Interviewer: The target is a bacterial uridine kinase: MLPSPAAAGRRVFVGIDGVDGSGKTTFADALAASLQGPVVRVSIDGFHLPRRERYRQGRDSPRGFWEDSYDYGAFLRLVVEPLRPGGTGAYSCSSHDLDSDLPLAGPKFTAPELATVLVDGLFLHRPELAGVWDCSVFLDVSLETSCGRMALRDGSDPDPQARSNRRYVLGQKIYLSTCDPRSAAEIVVDNNDYQAPRVLWGSADEMPPAG

The starting minibinder is: ELRLRPPTEADRAELRRYLRQGVDPIDIAEYYLRRLQASSSDDDDDDARRRRRRRRGARAMAENVLALALAEAREKYPRDDPRVRAVLERLAAR

Computed backbone of the complex, before any changes:
Amino acid sequence: MLPSPAAAGRRVFVGIDGVDGSGKTTFADALAASLQGPVVRVSIDGFHLPRRERYRQGRDSPRGFWEDSYDYGAFLRLVVEPLRPGGTGAYSCSSHDLDSDLPLAGPKFTAPELATVLVDGLFLHRPELAGVWDCSVFLDVSLETSCGRMALRDGSDPDPQARSNRRYVLGQKIYLSTCDPRSAAEIVVDNNDYQAPRVLWGSADEMPPAG
Amino acid sequence: ELRLRPPTEADRAELRRYLRQGVDPIDIAEYYLRRLQASSSDDDDDDARRRRRRRRGARAMAENVLALALAEAREKYPRDDPRVRAVLERLAAR
Repeated sequence: MLPSPAAAGRRVFVGIDGVDGSGKTTFADALAASLQGPVVRVSIDGFHLPRRERYRQGRDSPRGFWEDSYDYGAFLRLVVEPLRPGGTGAYSCSSHDLDSDLPLAGPKFTAPELATVLVDGLFLHRPELAGVWDCSVFLDVSLETSCGRMALRDGSDPDPQARSNRRYVLGQKIYLSTCDPRSAAEIVVDNNDYQAPRVLWGSADEMPPAG
Repeated sequence: ELRLRPPTEADRAELRRYLRQGVDPIDIAEYYLRRLQASSSDDDDDDARRRRRRRRGARAMAENVLALALAEAREKYPRDDPRVRAVLERLAAR
């Protein structure tokens, strides 16, 4: 069961984690629509590091993808700190525009005091975000399924072994082996079939309808 | 081009999300204008290239949200408002 802001007397943070192509955004949007009460919806994808920093370990580096993709300091300052007890309540959904590679702060929102802060993104069980999540969901999808879905969306190679996928597949494997998000998450969902997601453990009452 | 395609319900929902939370439509317009005026760095940035392709129509959405937000701002503020004028001038310079 997801934590309730009303029961907690404060905002609650819920993380939706999973590899690329695991359905994080679709799952998070459906969950947001099913929740009672206000929802603050944020994606980690608003918080990329600049290109120069993202590639400092090499253009094709898997470790660079794992270590250098996101500006966690900006995410903590612009989302987490304002929305915790004692915070201002004023947050932004982005610090950087990936497409233009410009530092673009998004507009400021004011969050309701008893809102669910629902964040989706890669790498959410990393140490830099320890203690952020009141509850977390991991969408358990194989990298084969991930690459197949990404190929349909963005034209990337469906083969996980393709050279063009090396940075992303191996970078995500570093995350999975280092942080073990499947074991760390409170709720794990097998999302290898979009039309038949299956809760492996946790409460099915929090599950959004299949997309 | 700002009128590449007609606005969709997704475009309108994005604007409404901001407006419901009290974000000033001129702040929304300024934000999307800055995103659209930036150059892409496709050749050396595979991370960005993969994201652009994952969100088919993301640029078209940004164009439509800008246009919708600007229309809201023009209803809220006088025609000679300095921020509205600045957005219109930057848009015309494209």

All structures here, and all verdicts on whether binding rises, falls or holds, are computed rather than measured.

Take Asp46Asn in the binder: good idea or bad idea for binding?

Designer: Neither, really. Predicted binding holds steady. Asp46, in helix 3, forms a salt bridge with target Arg59 but also sits near the negative charge of target Asp60. Neutral asparagine gives up both the attraction and the repulsion, which may cancel out, and keeps the backbone hydrogen bond to target Tyr55. The starting design remains the template, the best design so far, on which each new mutant is built.

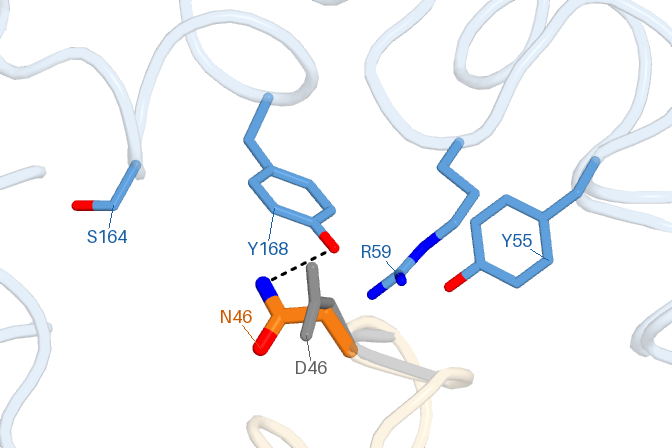
Asp46Asn, with the old side chain in gray, the new one in orange, and target Tyr55, Arg59, Ser164 and Tyr168 in blue. Only one of the repeated predictions is pictured each time, with dashes for its possible hydrogen bonds; only those that persist from model to model count as bonds in the text.

Interviewer: Is it correct to say that Val23Asp+Tyr31Trp+Ser41Phe outperforms the template?

Designer: No, it is predicted to underperform, so the template stays. There, loop residue Val23 rests against target Pro107 and Phe109, Tyr31 in helix 2 lies along target Ala105, Gly106 and Pro107, and loop residue Ser41 only grazes target Asp99. The mutant cannot be placed reliably, so its contacts are unknown. A charge facing nonpolar rings could be costly, but so could either larger side chain.

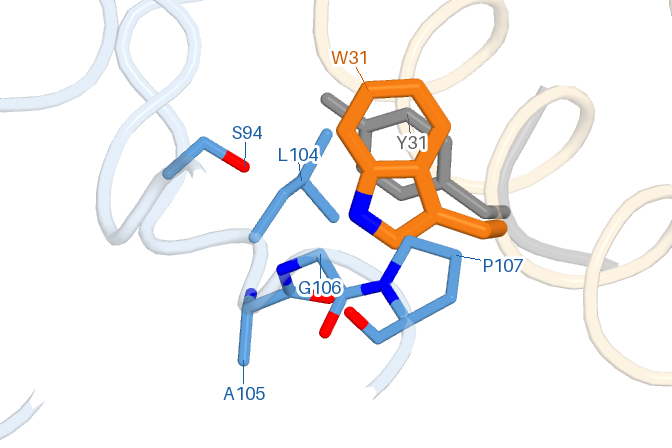
Tyr31Trp, overlaid on the template's pose, with target Ser94 and Leu104 to Pro107.

Interviewer: Is Ser39Glu tolerated without loss of affinity?

Designer: Yes, and predicted affinity even improves, making this the new template. The contacts don't explain why. Serine and glutamate alike merely brush target Asp99 and Ser100 from this loop position, and binder Ala38 eases away from target Leu102.

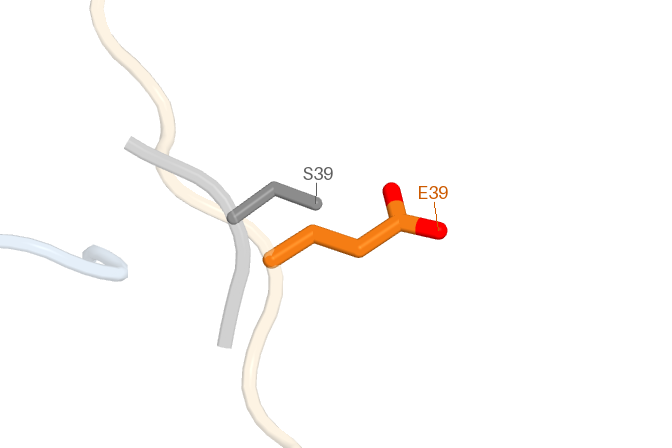
Ser39Glu, with no target residue near enough to be drawn.

Interviewer: Explain briefly how Gln21Glu+Glu39Asp changes binding.

Designer: It erodes modelled binding, and neither swap is kept. Gln21, in helix 1, leans on target Phe109 and hydrogen-bonds to target Tyr91. Glutamate retains only the Phe109 contact. In the loop, Asp39 stays at the fringe of target Asp99 and Ser100, as Glu39 does. A charge beside an aromatic ring may be unwelcome, or shortening residue 39 may undo its benefit.

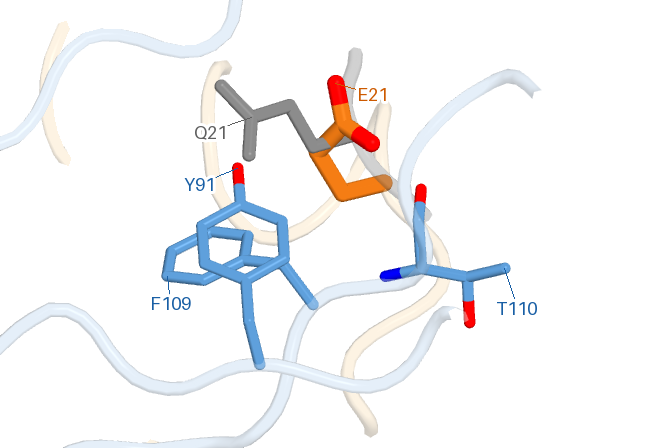
Gln21Glu, with target Tyr91, Phe109 and Thr110.

Interviewer: Tell me whether Ala38Glu+Arg49Tyr gains or loses affinity.

Designer: It loses a great deal of predicted affinity, so the template stands. Loop residue Ala38 lightly touches target Ser100 and Leu102, while Arg49 in helix 3 sits near target Arg59, another positive charge. Any relief from removing that repulsion seems to be outweighed. With no dependable structure for the complex, I can't say which swap is responsible.

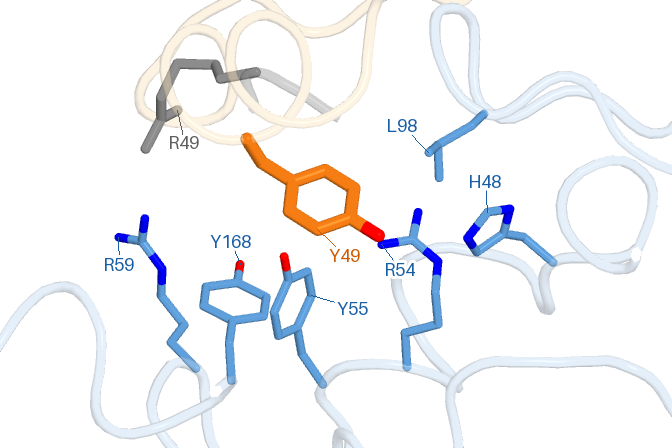
Arg49Tyr, overlaid on the template's pose, with target residues including Arg54, Tyr55 and Arg59.

Interviewer: After Gln21Asn+Tyr31Met, does the binder attach better than before?

Designer: No, it is expected to attach far less well, and the mutant is dropped. In the template, Gln21 reaches target Tyr91 and Phe109, and Tyr31 covers the target loop from Leu104 to Pro107. Asparagine has less reach, and methionine replaces a flat ring with a flexible chain. Helices 1 and 2 may both lose their grip, though the mutant's placement is too uncertain to show it.

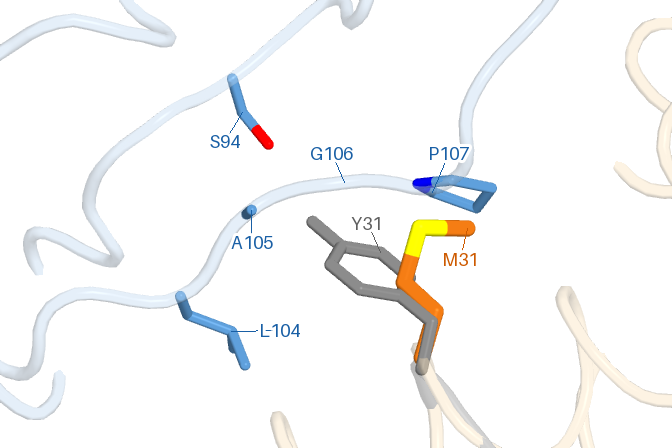
Tyr31Met, overlaid on the template's pose, with target Ser94 and Leu104 to Pro107.

Interviewer: Arg51Trp in the binder: good idea or bad idea?

Designer: Good idea; computed affinity rises, and this becomes the template. The arginine, in helix 3, lies against target Asp45 and Leu98. Tryptophan lies against target Leu98 and Asp99, and binder Ser40 gains a hydrogen bond to that same Asp99. The broad indole ring plausibly suits a nonpolar leucine better than a charged side chain does. As the only swap, it earns the credit.

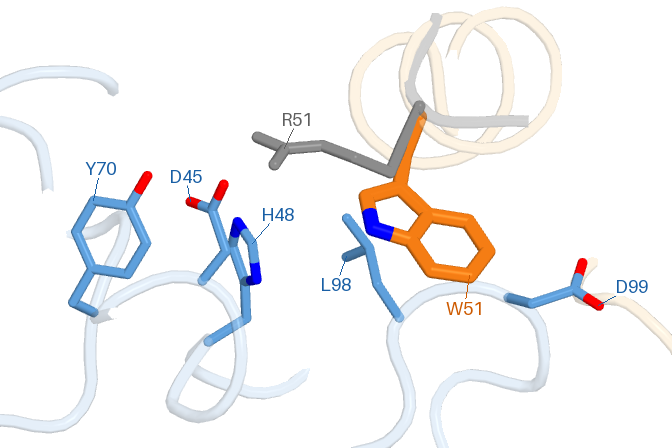
Binder Arg51Trp, with target Asp45, His48, Tyr70, Leu98 and Asp99.

Interviewer: Is it correct that Asp27Lys+Ala38Lys+Asp45Asn outperforms the template?

Designer: No, it falls far short in the prediction and is discarded. Asp27 in helix 2 hardly reaches target Pro107, and Ala38 skims target Ser100 and Leu102. The binder's loop residue Asp45 is much more engaged: it nestles against target Arg51 and Tyr55, hydrogen-bonds to that tyrosine and forms a salt bridge with target Arg54. Asparagine cannot form that bridge, which makes it a suspect. But the added lysines could also matter, and there is no trustworthy pose to inspect.

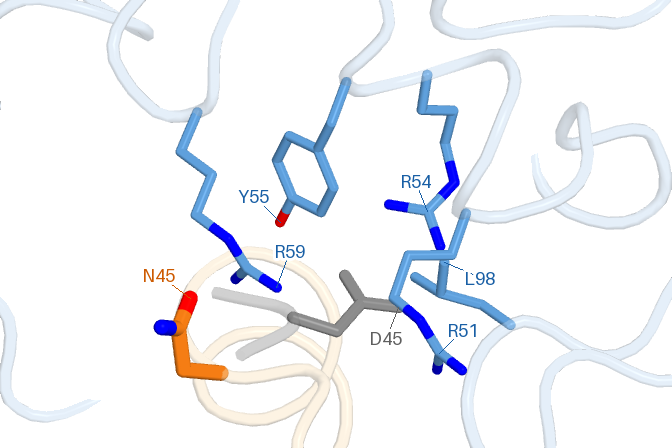
Binder Asp45Asn, with target Arg51, Arg54, Tyr55, Arg59 and Leu98.

Interviewer: Is Val23Ala+Tyr31Gly+Arg54Tyr tolerated without loss of affinity?

Designer: No, predicted affinity is lost, and the template is unchanged. Ala23 still meets target Phe109, as valine does. Gly31, lacking a side chain, gives up the contact with target Ala105 to Pro107, and binder Arg34 leaves target Leu104. In helix 3, binder Arg54 touches target Met150, Arg153 and Asp154, pairing its charge with the last, whereas tyrosine touches only Arg153. The losses at 31 and 54 look like the likelier causes.

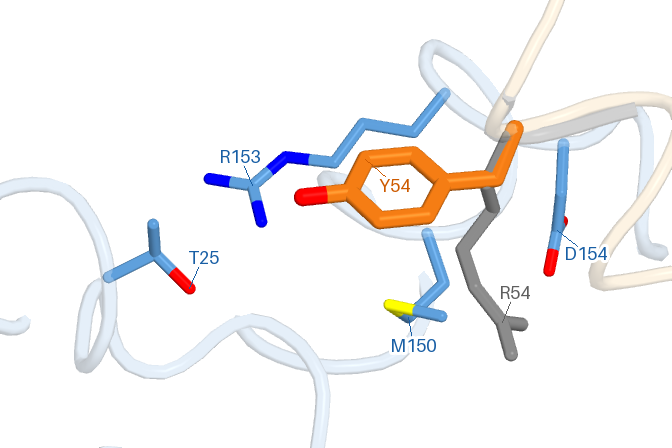
Binder Arg54Tyr, with target Thr25, Met150, Arg153 and Asp154.

Interviewer: How does Val23Tyr change binding?

Designer: It weakens predicted binding and isn't kept. Valine sits against target Phe109. Tyrosine instead meets target Pro107 and Lys108, hydrogen-bonding to the lysine's backbone. Other contacts shift too: binder Gln21 trades its hydrogen bond from target Tyr91 to the backbone of Thr110, binder Tyr31 leaves target Ala105, and binder Asp44 loses its salt bridge to target Arg51. I infer that a bulky ring here disturbs how the binder sits, despite making new contacts.

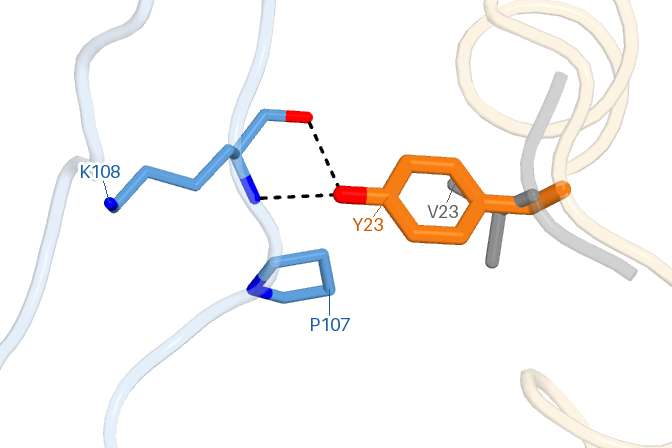
Val23Tyr, with the template overlaid on the mutant's pose, beside target Pro107 and Lys108.

Interviewer: Does Tyr18Arg gain or lose affinity?

Designer: It loses modelled affinity, so tyrosine stays. From helix 1, Tyr18 presses against target Pro107 and Phe109. Arginine keeps only Phe109, and the hydrogen bond from binder Gln21 to target Tyr91 also goes. Aromatic rings stack well on proline, so a flexible, charged side chain is probably a poor substitute here.

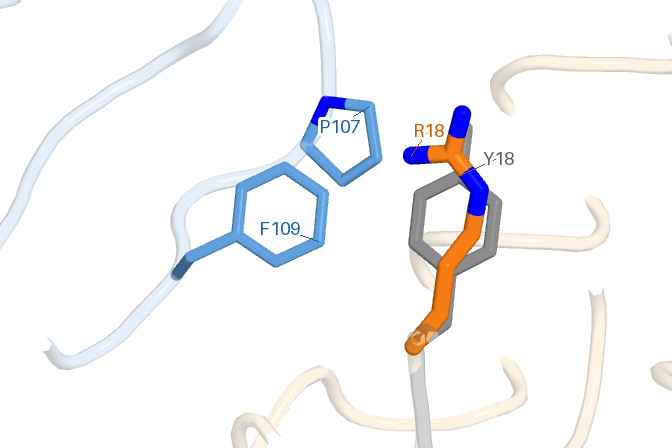
Tyr18Arg, with target Pro107 and Phe109.

Interviewer: Could you say whether the binder attaches better after Asp47Tyr+Arg52Tyr?

Designer: It is predicted to attach less well, and neither helix 3 swap carries forward. Asp47 forms salt bridges with target Arg54 and Arg167 and hydrogen bonds with target Tyr55 and Tyr168. Of these, Tyr47 keeps only the hydrogen bonds from its backbone, while settling against target His48, Phe65, Leu98 and Tyr168. Arg52 holds target Asp99 by a salt bridge and a hydrogen bond, but Tyr52 scarcely reaches it. The new packing apparently fails to repay the lost charge pairing.

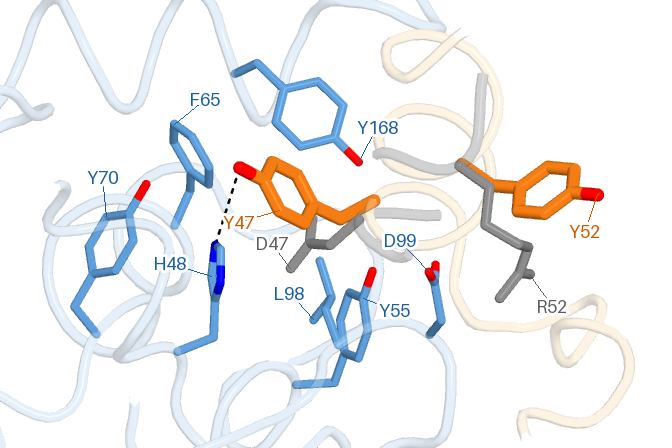
Asp47Tyr+Arg52Tyr, with target residues including Tyr55, Phe65, Asp99 and Tyr168.

Interviewer: What about Arg35Lys+Arg56Pro, good idea or bad?

Designer: Good idea; predicted affinity rises, and both swaps enter the template. Lys35, in helix 2, preserves the arginine's packing against target Leu104 and adds a salt bridge to target Asp97. Loop position 56 has no lasting contact with the target as either residue. The new bridge is the visible explanation, although proline could contribute by stiffening the loop.

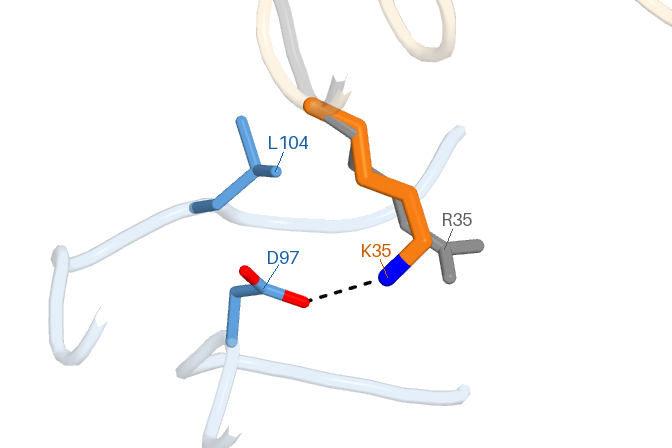
Arg35Lys, with target Asp97 and Leu104.

Interviewer: Would it be correct to say that Val23Ala+Asp46Pro outperforms the template?

Designer: No, computed performance is on par, so the template remains. Ala23 keeps target Phe109 but lets go of Pro107. Pro46 rests against target Tyr55 and Arg59 in place of the aspartate's hydrogen bond and salt bridge, and it puts no charge near target Asp60. Binder Asp44 also loses a backbone hydrogen bond to target Arg59. The gains and losses may roughly balance.

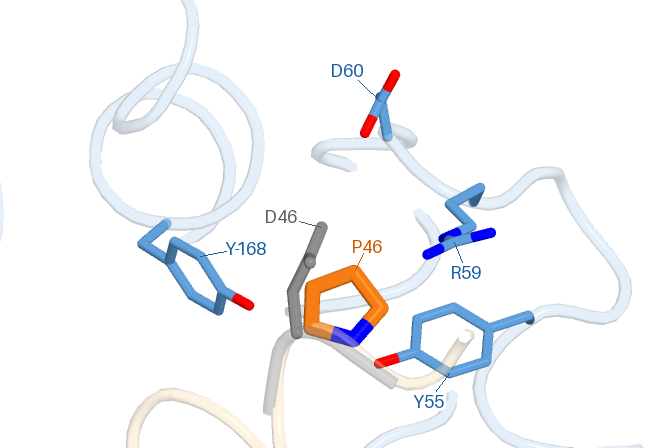
Asp46Pro, with target Tyr55, Arg59, Asp60 and Tyr168.

Interviewer: Is Gln21Val+Arg53His+Arg54Asn tolerated?

Designer: No, predicted affinity drops sharply, and the mutant is set aside. Val21 touches target Pro112 instead of Tyr91 and Phe109. In helix 3, His53 stays against target Asp154, as the arginine does, but Asn54 retains only target Arg153, losing Met150 and the salt bridge to Asp154. Weakening separate patches at once may explain the size of the drop, though no swap is isolated.

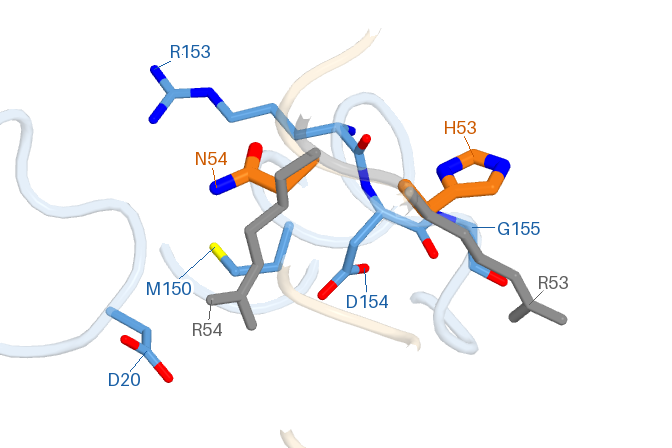
Binder Arg53His+Arg54Asn, with target Asp20, Met150, Arg153, Asp154 and Gly155.

Interviewer: Explain how Arg20Glu+Gln21Ala+Val23Ala changes binding.

Designer: It boosts predicted binding and becomes the template. Position 20, in helix 1, makes no stable target contact before or after. Ala21 gives up the hydrogen bond to target Tyr91 but stays on Phe109, and its backbone now hydrogen-bonds to the backbone of target Thr110. Ala23 keeps target Phe109 and loses Pro107. Smaller side chains may let the backbones approach each other, but the gain belongs to the combination. The Tyr91 bond appears to be dispensable.

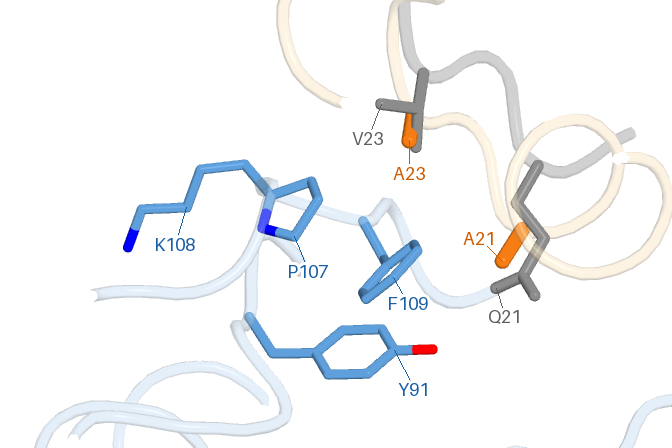
Gln21Ala+Val23Ala, with target Tyr91, Pro107, Lys108 and Phe109.

Interviewer: Which design is best overall?

Designer: That one, which is predicted to bind far better than the start. It carries Arg20Glu+Gln21Ala+Val23Ala+Arg35Lys+Ser39Glu+Arg51Trp+Arg56Pro.

Its sequence is: ELRLRPPTEADRAELRRYLEAGADPIDIAEYYLRKLQAESSDDDDDDARRWRRRRPGARAMAENVLALALAEAREKYPRDDPRVRAVLERLAAR

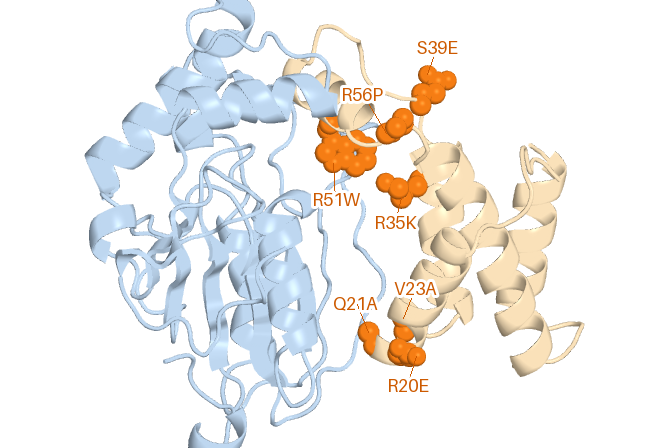
The whole final complex, with the target in pale blue, the binder in pale orange and the side chains that differ from the start as orange spheres.

Interviewer: So what does this target want from a binder?

Designer: The predictions favor nonpolar cover for the target's long loop: aromatic rings at binder 18 and 31 along target Leu104 to Phe109, and tryptophan at binder 51 against target Leu98. Small residues suit binder 21 and 23, with alanine at both in the best design.

They also favor matched charges. Binder Asp45 and Asp47 engage the patch around target Arg54, Tyr55, Arg167 and Tyr168, while binder Lys35, Arg52 and Arg54 pair with target Asp97, Asp99 and Asp154, respectively. Not every salt bridge seems necessary, since binder 46 can do without its charge. Glutamate is favored over serine at binder 39, for no visible reason.

On the binder, the predictions argue most directly against tyrosine at 23 and arginine at 18. They also discourage replacing Tyr31, putting a charge at 38, or removing the charges at 45, 47, 52 and 54, though those warnings rest on mutants with several swaps at once.